User: The target is a DUF3168 domain-containing protein from Streptomycetaceae, possibly just one domain of it.

Target sequence: MTTPVGQIPASSIPAARAYLLAQIQANTTADPASPSSELLVCLDEPGPYQPDDIISIGDVHQTYSPEATVGSGGSHWLLETYTITITVDVYRGGDDPAGVFSRARSLADLVVAVVRSDPSLGGAVDRGRPGGVTHEVRWDDEHKGRHCVIEIAIECLKTL

Starting minibinder: SDDFDALAYDLSDDLFDYLLRELGDDGTLKGKYELDSPNEARFRFRWDDHDERRSFEYRATADDDQVVLELVSAS

The predicted pose of the binder on its target:
Amino acid sequence: MTTPVGQIPASSIPAARAYLLAQIQANTTADPASPSSELLVCLDEPGPYQPDDIISIGDVHQTYSPEATVGSGGSHWLLETYTITITVDVYRGGDDPAGVFSRARSLADLVVAVVRSDPSLGGAVDRGRPGGVTHEVRWDDEHKGRHCVIEIAIECLKTL
Amino acid sequence: SDDFDALAYDLSDDLFDYLLRELGDDGTLKGKYELDSPNEARFRFRWDDHDERRSFEYRATADDDQVVLELVSAS
């Protein structure tokens, strides 16, 4: 017999996000060339504490690919696919676009390394991989400095 | 493949860094890459300042032991 309609297996998203938070915190540090800039690794958006360097494990864009439920007994119901966007945001006062990109890139490389070192994300998913990256370096005239924002898309797949 | 995916990531960073150095200081550079296939990637960049918008697109394709990077468009 089939699983009752009102029962959907629990999503893997909370476990995947918790794994990323813990591992990114463990594998990143404040910039030794600018320790007063500090570093925050957080879920979603940062709160009132906003240092110059921030890694946010944020927006989950879920795409459901329903699998055909065929056969009898024991089969998985759903293929859960989603993208976790991790945002690296580095600010430095002054006009050094290459320097601010270099720091942001080093953090993004560590994020990518976390995912590539264990694509199961600690067993939370069947497969996680970096699926795309956007970069932006801009001048902030109000604060007289540069921001580099790197968004890393982590594509995740889990059969529930 | 995983090898080309890692290469595309590195190329996107290198191209972004290159364009940052070539373009002026008072604008915004934005860039991204997309994998079209296991052996092909596109890289798109947009530069904005007060007076000017510029766009660049590159394509990397791989076969056997060779990767070809090509500037596809610029405006």
């Amino acid at each position: 017999m089939t699983t009752p309609v009102g029962q959907i297996p629990a999503s893997s998203i909370p476990a995947a996000r918790a794994y990323l938070l813990a591992q990114i915190q463990a594998n990143t540090t404040a910039d030794p060339a600018s320790p007063s800039s500090e570093l925050l690794v957080c879920l979603d958006e940062p709160g009132p504490y906003q240092p110059d360097d921030i890694i946010s494990i944020g927006d989950v864009h879920q795409t459901y690919s329903p699998e055909a439920t065929v056969g009898s007994g024991g089969s998985h119901w759903l293929l859960e696919t989603y993208t976790i966007t991790i945002t690296v945001d580095v600010y430095r006062g002054g006009d050094d676009p290459a320097g601010v990109f270099s720091r942001a890139r080093s953090l993004a490389d560590l994020v990518v390394a976390v995912v590539r070192s264990d694509p199961s994300l600690g067993g939370a998913v069947d497969r996680g991989r970096p699926g795309g990256v956007t970069h932006e370096v801009r001048w902030d005239d109000e604060h007289k400095g540069r921001h580099c924002v790197i968004e890393i898309a982590i594509e995740c797949l889990k059969t529930l | 493949s995983d090898d080309f995916d890692a290469l595309a990531y590195d190329l996107s960073d290198d191209l972004f860094d290159y364009l940052l150095r070539e373009l002026g200081d008072d604008g915004t550079l934005k860039g991204k890459y997309e994998l079209d296939s296991p052996n092909e990637a596109r890289f798109r960049f947009r530069w904005d300042d007060h007076d000017e918008r510029r766009s660049f697109e590159y394509r990397a394709t791989a076969d056997d032991d060779q990767v070809v990077l090509e500037l596809v468009s610029a405006s």

Model: Everything said here about binding, structures and outcomes alike, comes from computational prediction rather than measurement.

User: What does Lys32Arg do in the binder's first strand?

Model: The starting design has no reliable placement on the target, so Lys32 has no contacts to describe. The variant scores above the start and becomes the current lead. Arg32 rests against the target's Thr134, and its broad guanidinium group may help the binder settle along that strand.

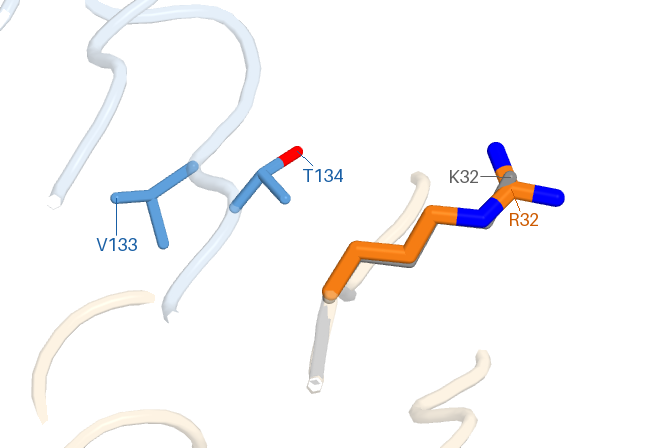
Lys32Arg near target Val133 and Thr134, with the old side chain gray, the new one orange and target residues blue. Only one of the repeated predictions is pictured each time, with dashes for its possible hydrogen bonds; the text goes by what most predictions agree on, which may be fewer bonds.

User: What about Asp17Tyr, in the binder's first helix?

Model: Asp17 lies against the target's Phe101. The mutation is predicted to be severely damaging, and the binder loses its defined position. This site may suit a charged, water-exposed side chain better than a bulky ring.

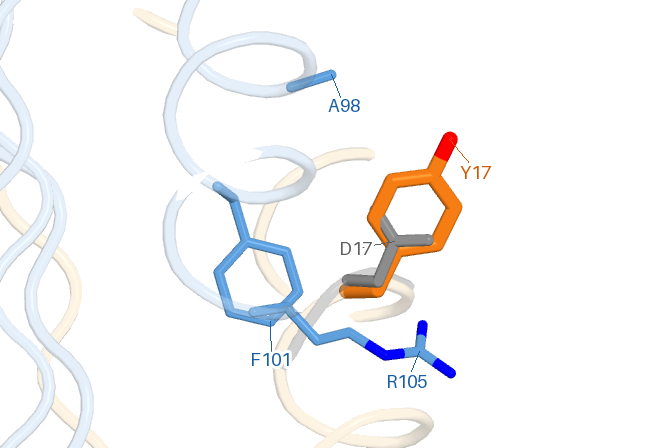
Asp17Tyr with target Ala98, Phe101 and Arg105.

User: And Asp5Asn, near the start of that helix?

Model: Asp5 only grazes the target's Arg116, Arg129 and Pro130. This variant scores below the current lead, with no dependable docking. Removing a negative charge near two arginines may cost an attraction that matters at this stage.

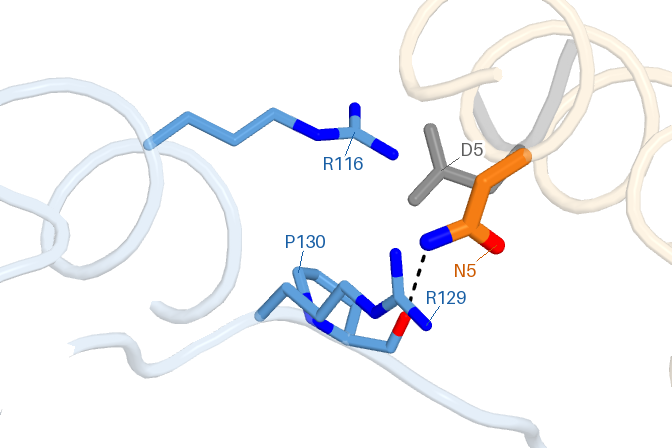
Asp5Asn with target Arg116, Arg129 and Pro130.

User: How does Tyr33Phe fare in the first strand?

Model: Tyr33 sits against the target's Gly132 and Val133, and forms a backbone hydrogen bond with Val133. The change is computed to be unfavorable, leaving the placement uncertain. Only a hydroxyl is removed, and it has no apparent target partner, so the contacts do not explain the result.

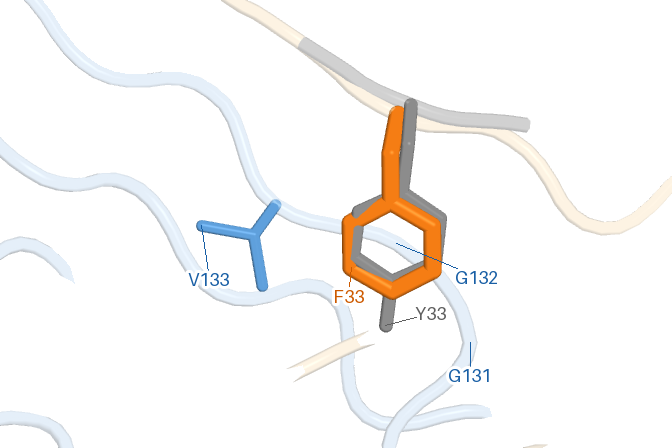
Tyr33Phe with target Gly131, Gly132 and Val133.

User: What happens with Ala6Thr?

Model: Ala6, in the first helix, just brushes the target's Arg116. Threonine is predicted to be damaging, and no clear binding position emerges. Its branched side chain generally suits helices less well than alanine, which could be the cause.

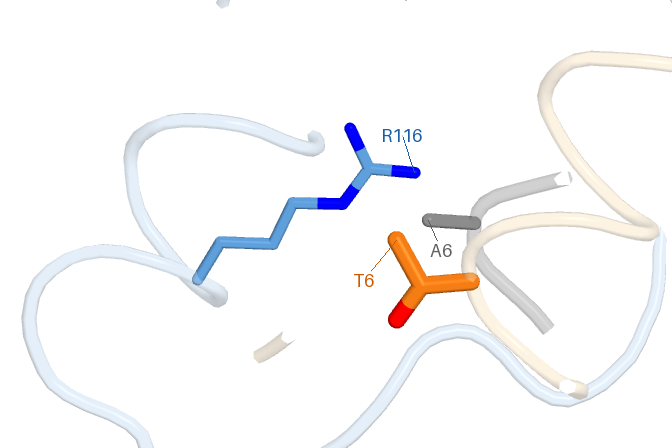
Ala6Thr with target Arg116.

User: And Leu35Phe, in the first strand?

Model: Leu35 makes marginal contact with the target's Gly131. The variant scores about level with the current lead and is not kept. Phe35 finds no consistent partner, and the backbone bond from binder Tyr33 to target Val133 disappears. The ring seems to have little to grip here.

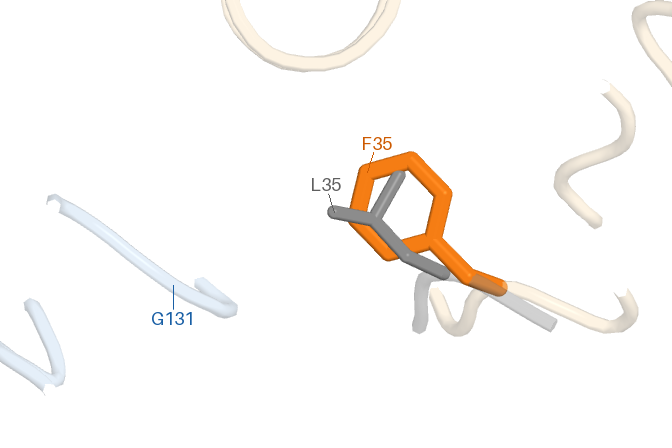
Leu35Phe with target Gly131.

User: What does Asp17Leu do?

Model: It replaces the aspartate beside the target's Phe101 with a hydrophobic side chain. The result scores far below the current lead and cannot be placed reliably. Leucine and tyrosine both remove the carboxylate, suggesting that the charge matters, perhaps because target Arg105 is nearby.

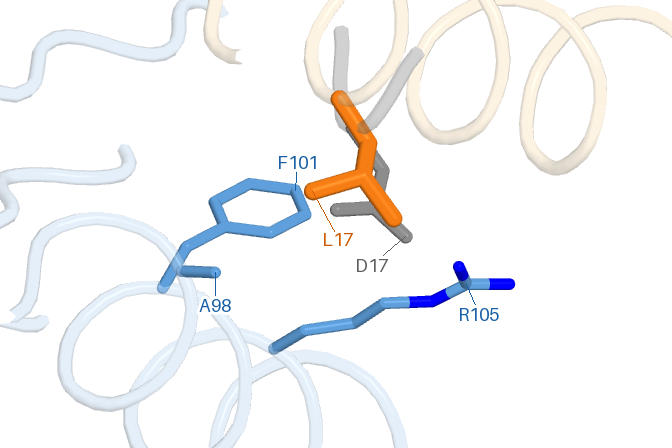
Asp17Leu with target Ala98, Phe101 and Arg105.

User: How about Phe16Tyr, next door?

Model: Phe16 nestles among the target's Phe101, His135, Glu136 and Val137. Adding a hydroxyl is computed to be strongly unfavorable, and the docking becomes uncertain. The site probably has neither room nor a hydrogen-bond partner for that polar group.

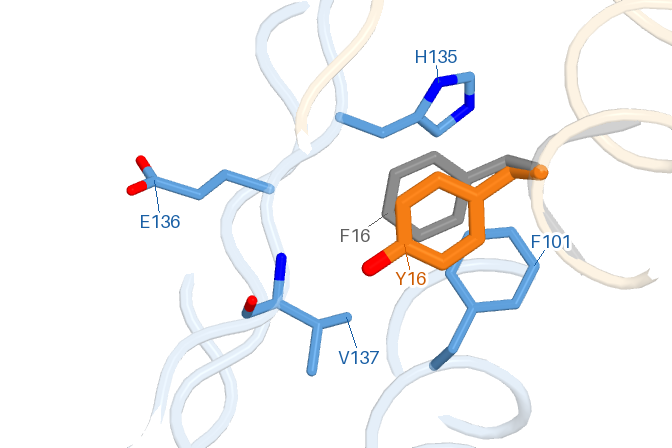
Phe16Tyr, superimposed on the earlier design's pose, with target Phe101, His135, Glu136 and Val137.

User: And Leu20Val, one helical turn along?

Model: Leu20 leans on the target's Pro97 and Val137. Valine scores below the current lead, without a settled position. It is shorter and less suited to a helix, so it probably fits this hydrophobic patch less well.

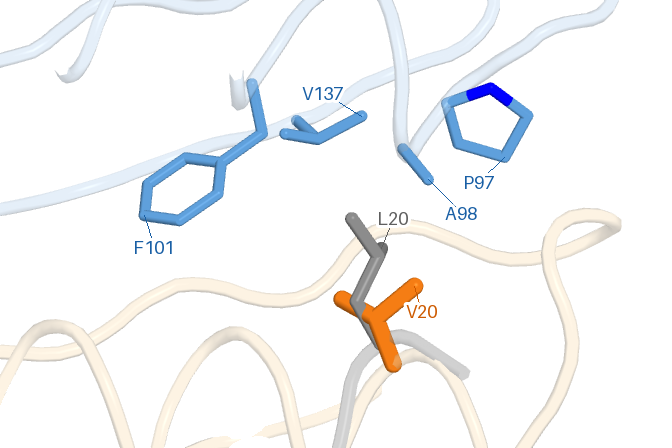
Leu20Val, superimposed on the earlier design's pose, with target Pro97, Ala98, Phe101 and Val137.

User: What comes of Tyr9Asn in the same helix?

Model: Tyr9 hydrogen-bonds to both the side chain and backbone of the target's Asp109, while covering Val112 and Val133. The mutation is predicted to be damaging, with no trustworthy arrangement of the complex. Asparagine is likely too short to cover the two valines.

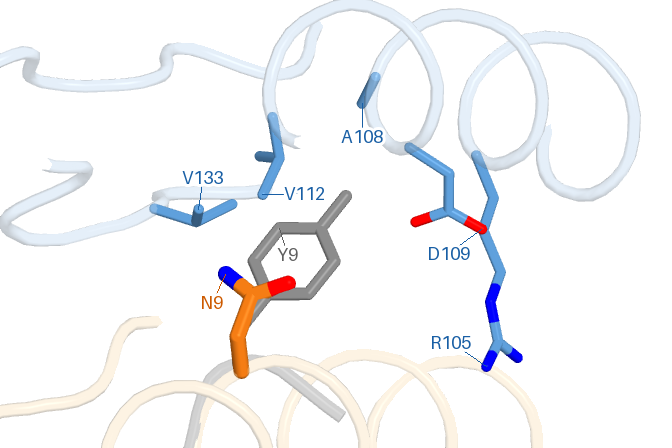
Tyr9Asn with target Arg105, Ala108, Asp109, Val112 and Val133.

User: What about Tyr9Arg?

Model: This replaces the same ring between the target's Asp109 and the valines. It is predicted to be tolerated, though the current lead stays. Arg9 still touches Val112 and Val133 but loses the Asp109 bonds. Elsewhere, binder Asp25 gains contact with target Asp95, and binder Tyr33 loses its backbone bond to Val133. Together with the asparagine result, this suggests that reaching the valines matters more than bonding to Asp109.

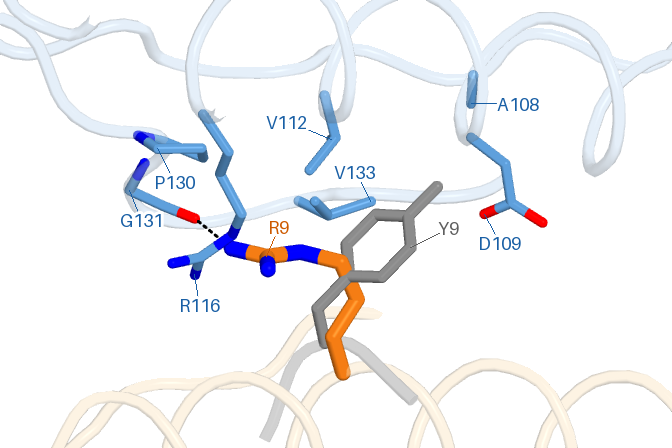
Tyr9Arg with target Ala108, Asp109, Val112, Arg116, Pro130, Gly131 and Val133.

User: How does Asp13Gly fare, also in the first helix?

Model: Asp13 forms a salt bridge with the target's Arg105 and a hydrogen bond with His135, but lies close to the negatively charged Asp109. The variant scores far above the current lead and takes its place.

Gly13 only skims Phe101, Arg105 and His135. Target Arg105 now hydrogen-bonds to binder Ser12 and the backbone of Tyr9, which also rests against it. Binder Asp14 loses its salt bridge to Arg105, and Tyr33 loses its Gly132 contact and its backbone bond to Val133. Relief of charge repulsion and crowding probably outweighs those losses, even though glycine usually weakens helices.

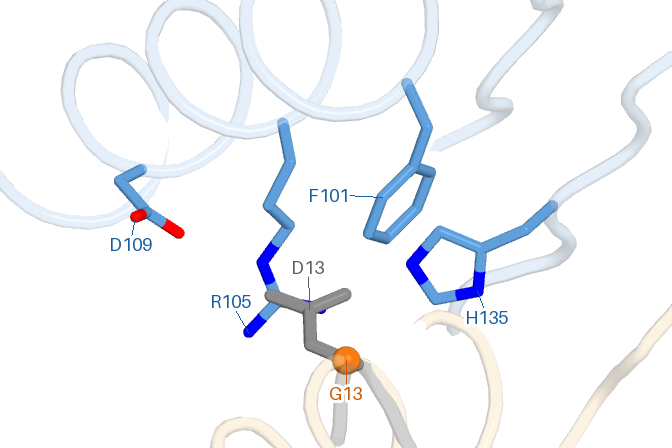
Asp13Gly with target Phe101, Arg105, Asp109 and His135.

User: With Gly13 in place, what does Asp17Glu do?

Model: Asp17 still adjoins the target's Phe101. Glutamate is computed to be neutral and is not adopted. It keeps that contact and the negative charge, which fits the idea that this position prefers an acidic residue.

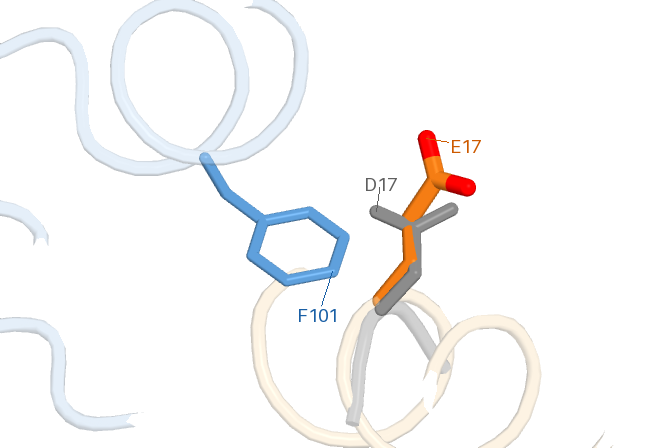
Asp17Glu with target Phe101.

User: And Asp25Ser, in the loop after the helix?

Model: Asp25 touches the target's Pro97, sits near the like-charged Asp95, and hydrogen-bonds to Arg146 through its backbone. The variant scores about the same as the current lead, which stands. Ser25 keeps the Arg146 bond while shedding both the repulsion and the Pro97 contact, so the side chain appears to matter little.

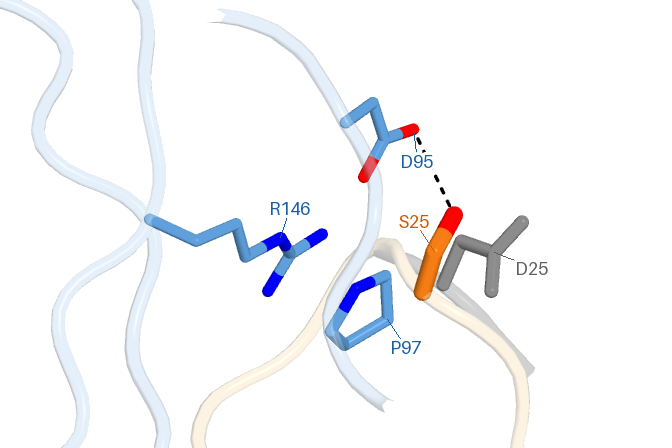
Asp25Ser with target Asp95, Pro97 and Arg146.

User: What does Asp5Asn do on this background?

Model: Asp5 is only loosely in contact with the target's Arg116 and Arg129. Here the mutation is predicted to be tolerated, but it is not carried forward. Asn5 hydrogen-bonds to Arg116 and the backbone of Pro130. These bonds, or a better-seated binder, may compensate for the lost charge in a way they could not earlier.

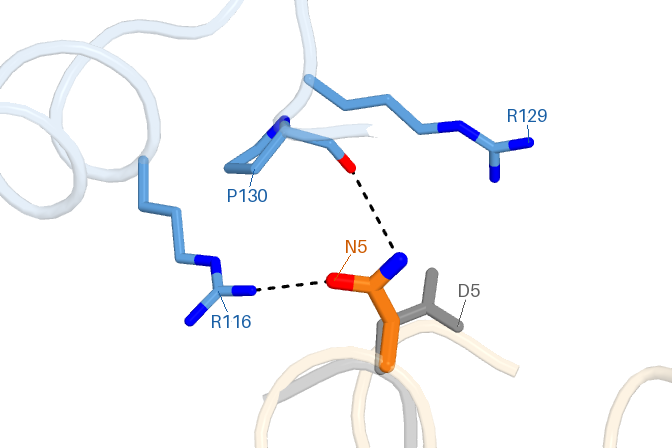
Asp5Asn with target Arg116, Arg129 and Pro130.

User: How about Leu20Tyr?

Model: Leu20 now contacts the target's Pro97, Phe101 and Val137. Tyrosine is computed to be highly unfavorable. It keeps Pro97 and Val137 and adds a hydrogen bond to Arg146, but loses Phe101. Since valine also does poorly, the patch seems to need leucine's size and shape, and an extra hydrogen bond does not make up for a poorer fit.

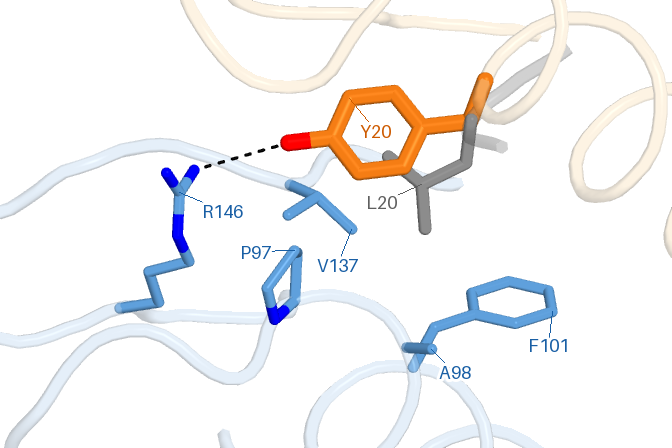
Leu20Tyr with target Pro97, Ala98, Phe101, Val137 and Arg146.

User: What happens with Tyr33Thr?

Model: In the current lead, Tyr33 touches the target's Val133 without a backbone bond. The mutation is predicted to be advantageous, and this variant becomes the current lead. Thr33 keeps the contact and restores the backbone hydrogen bond, while binder Leu35 settles against Gly131. Target Arg105 trades binder Tyr9 and Ser12 for the backbone of Asp10 and a salt bridge with Asp14. Threonine favors strands, and being smaller than tyrosine or phenylalanine, it may let the two strands pair more closely.

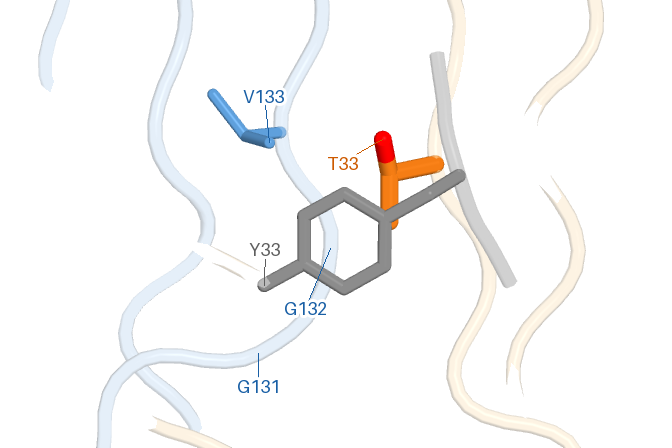
Tyr33Thr with target Gly131, Gly132 and Val133.

User: And Asp17Glu alongside Thr33?

Model: Asp17 remains against the target's Phe101. The variant scores roughly even with the current lead, so aspartate stays. Glu17 preserves the contact, while target Arg105 switches from binder Asp10 and Asp14 back to Tyr9 and Ser12. Those two arrangements appear about equally acceptable.

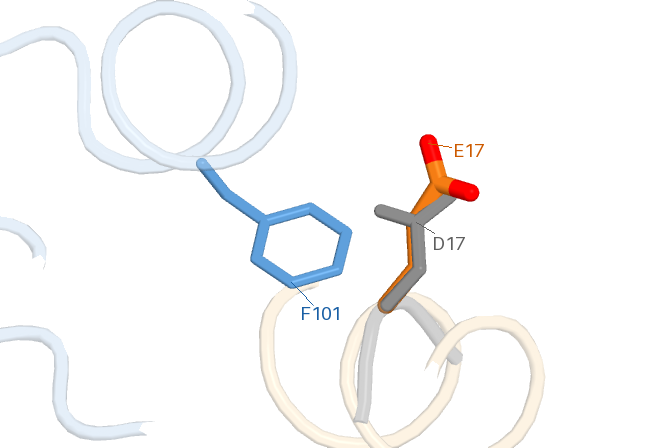
Asp17Glu in the Thr33 design, with target Phe101.

User: What about Asp25Ser on this background?

Model: Asp25 is still near the target's Asp95, with its backbone bonded to Arg146. The change is computed to be neutral and is not retained. Ser25 keeps that bond and touches Pro97. Removing this like-charge pairing brings no clear gain, perhaps because a loop leaves it exposed to water.

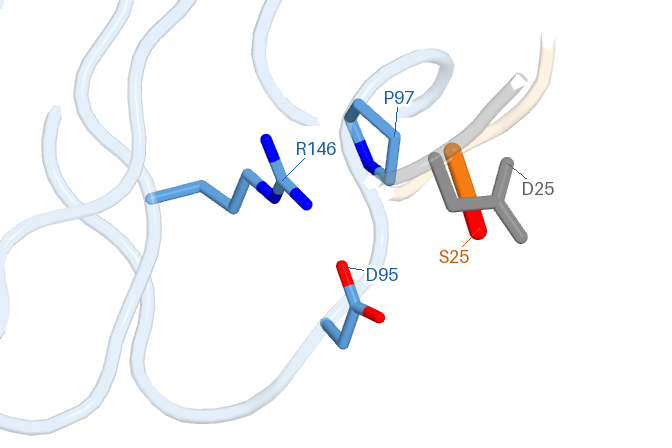
Asp25Ser in the Thr33 design, with target Asp95, Pro97 and Arg146.

User: Which design is best overall?

Model: The one carrying Lys32Arg, Asp13Gly and Tyr33Thr. It scores far above the start and has a confidently predicted interface.

Final sequence: SDDFDALAYDLSGDLFDYLLRELGDDGTLKGRTELDSPNEARFRFRWDDHDERRSFEYRATADDDQVVLELVSAS

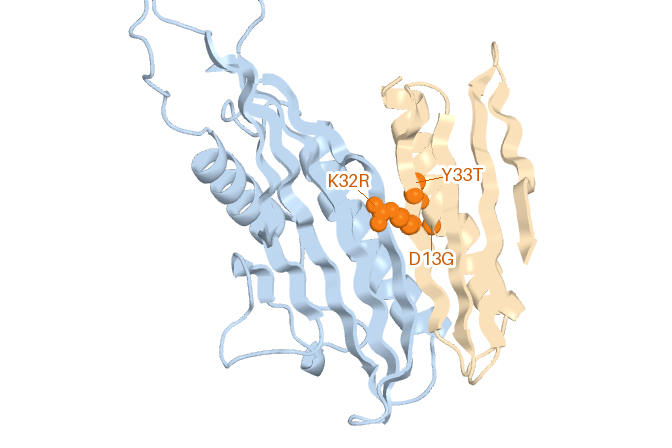
The final complex, with the target pale blue, the binder pale orange and side chains that differ from the start as orange spheres.

User: What does this target want from a binder?

Model: The predictions favor a strand paired with the target's strand, and a helix covering the neighboring hydrophobic surface. Binder Leu29, Gly31 and Thr33 make backbone bonds to target Val137, His135 and Val133, respectively. Threonine is preferred over an aromatic ring at binder position 33, and arginine over lysine at 32, beside target Thr134.

On the binder's helix, they favor Phe16 against target Phe101 and Val137, Leu20 against Pro97, Phe101 and Val137, and a long side chain at position 9, tyrosine or arginine, over Val112 and Val133. Position 13 does much better as glycine than as an aspartate facing target Asp109, while position 17 prefers aspartate or glutamate. Binder Asp14 and Asp5 form salt bridges with target Arg105 and Arg129, though neither bridge appears essential. The loop holds target Arg146 through the backbones of residues 25 and 27, and positions 25 and 35 accept the substitutions tried.

The predictions argue against a hydroxyl on the ring at binder position 16, valine or tyrosine at 20, a short polar residue at 9, threonine at 6, and leucine or tyrosine in place of the acid at 17.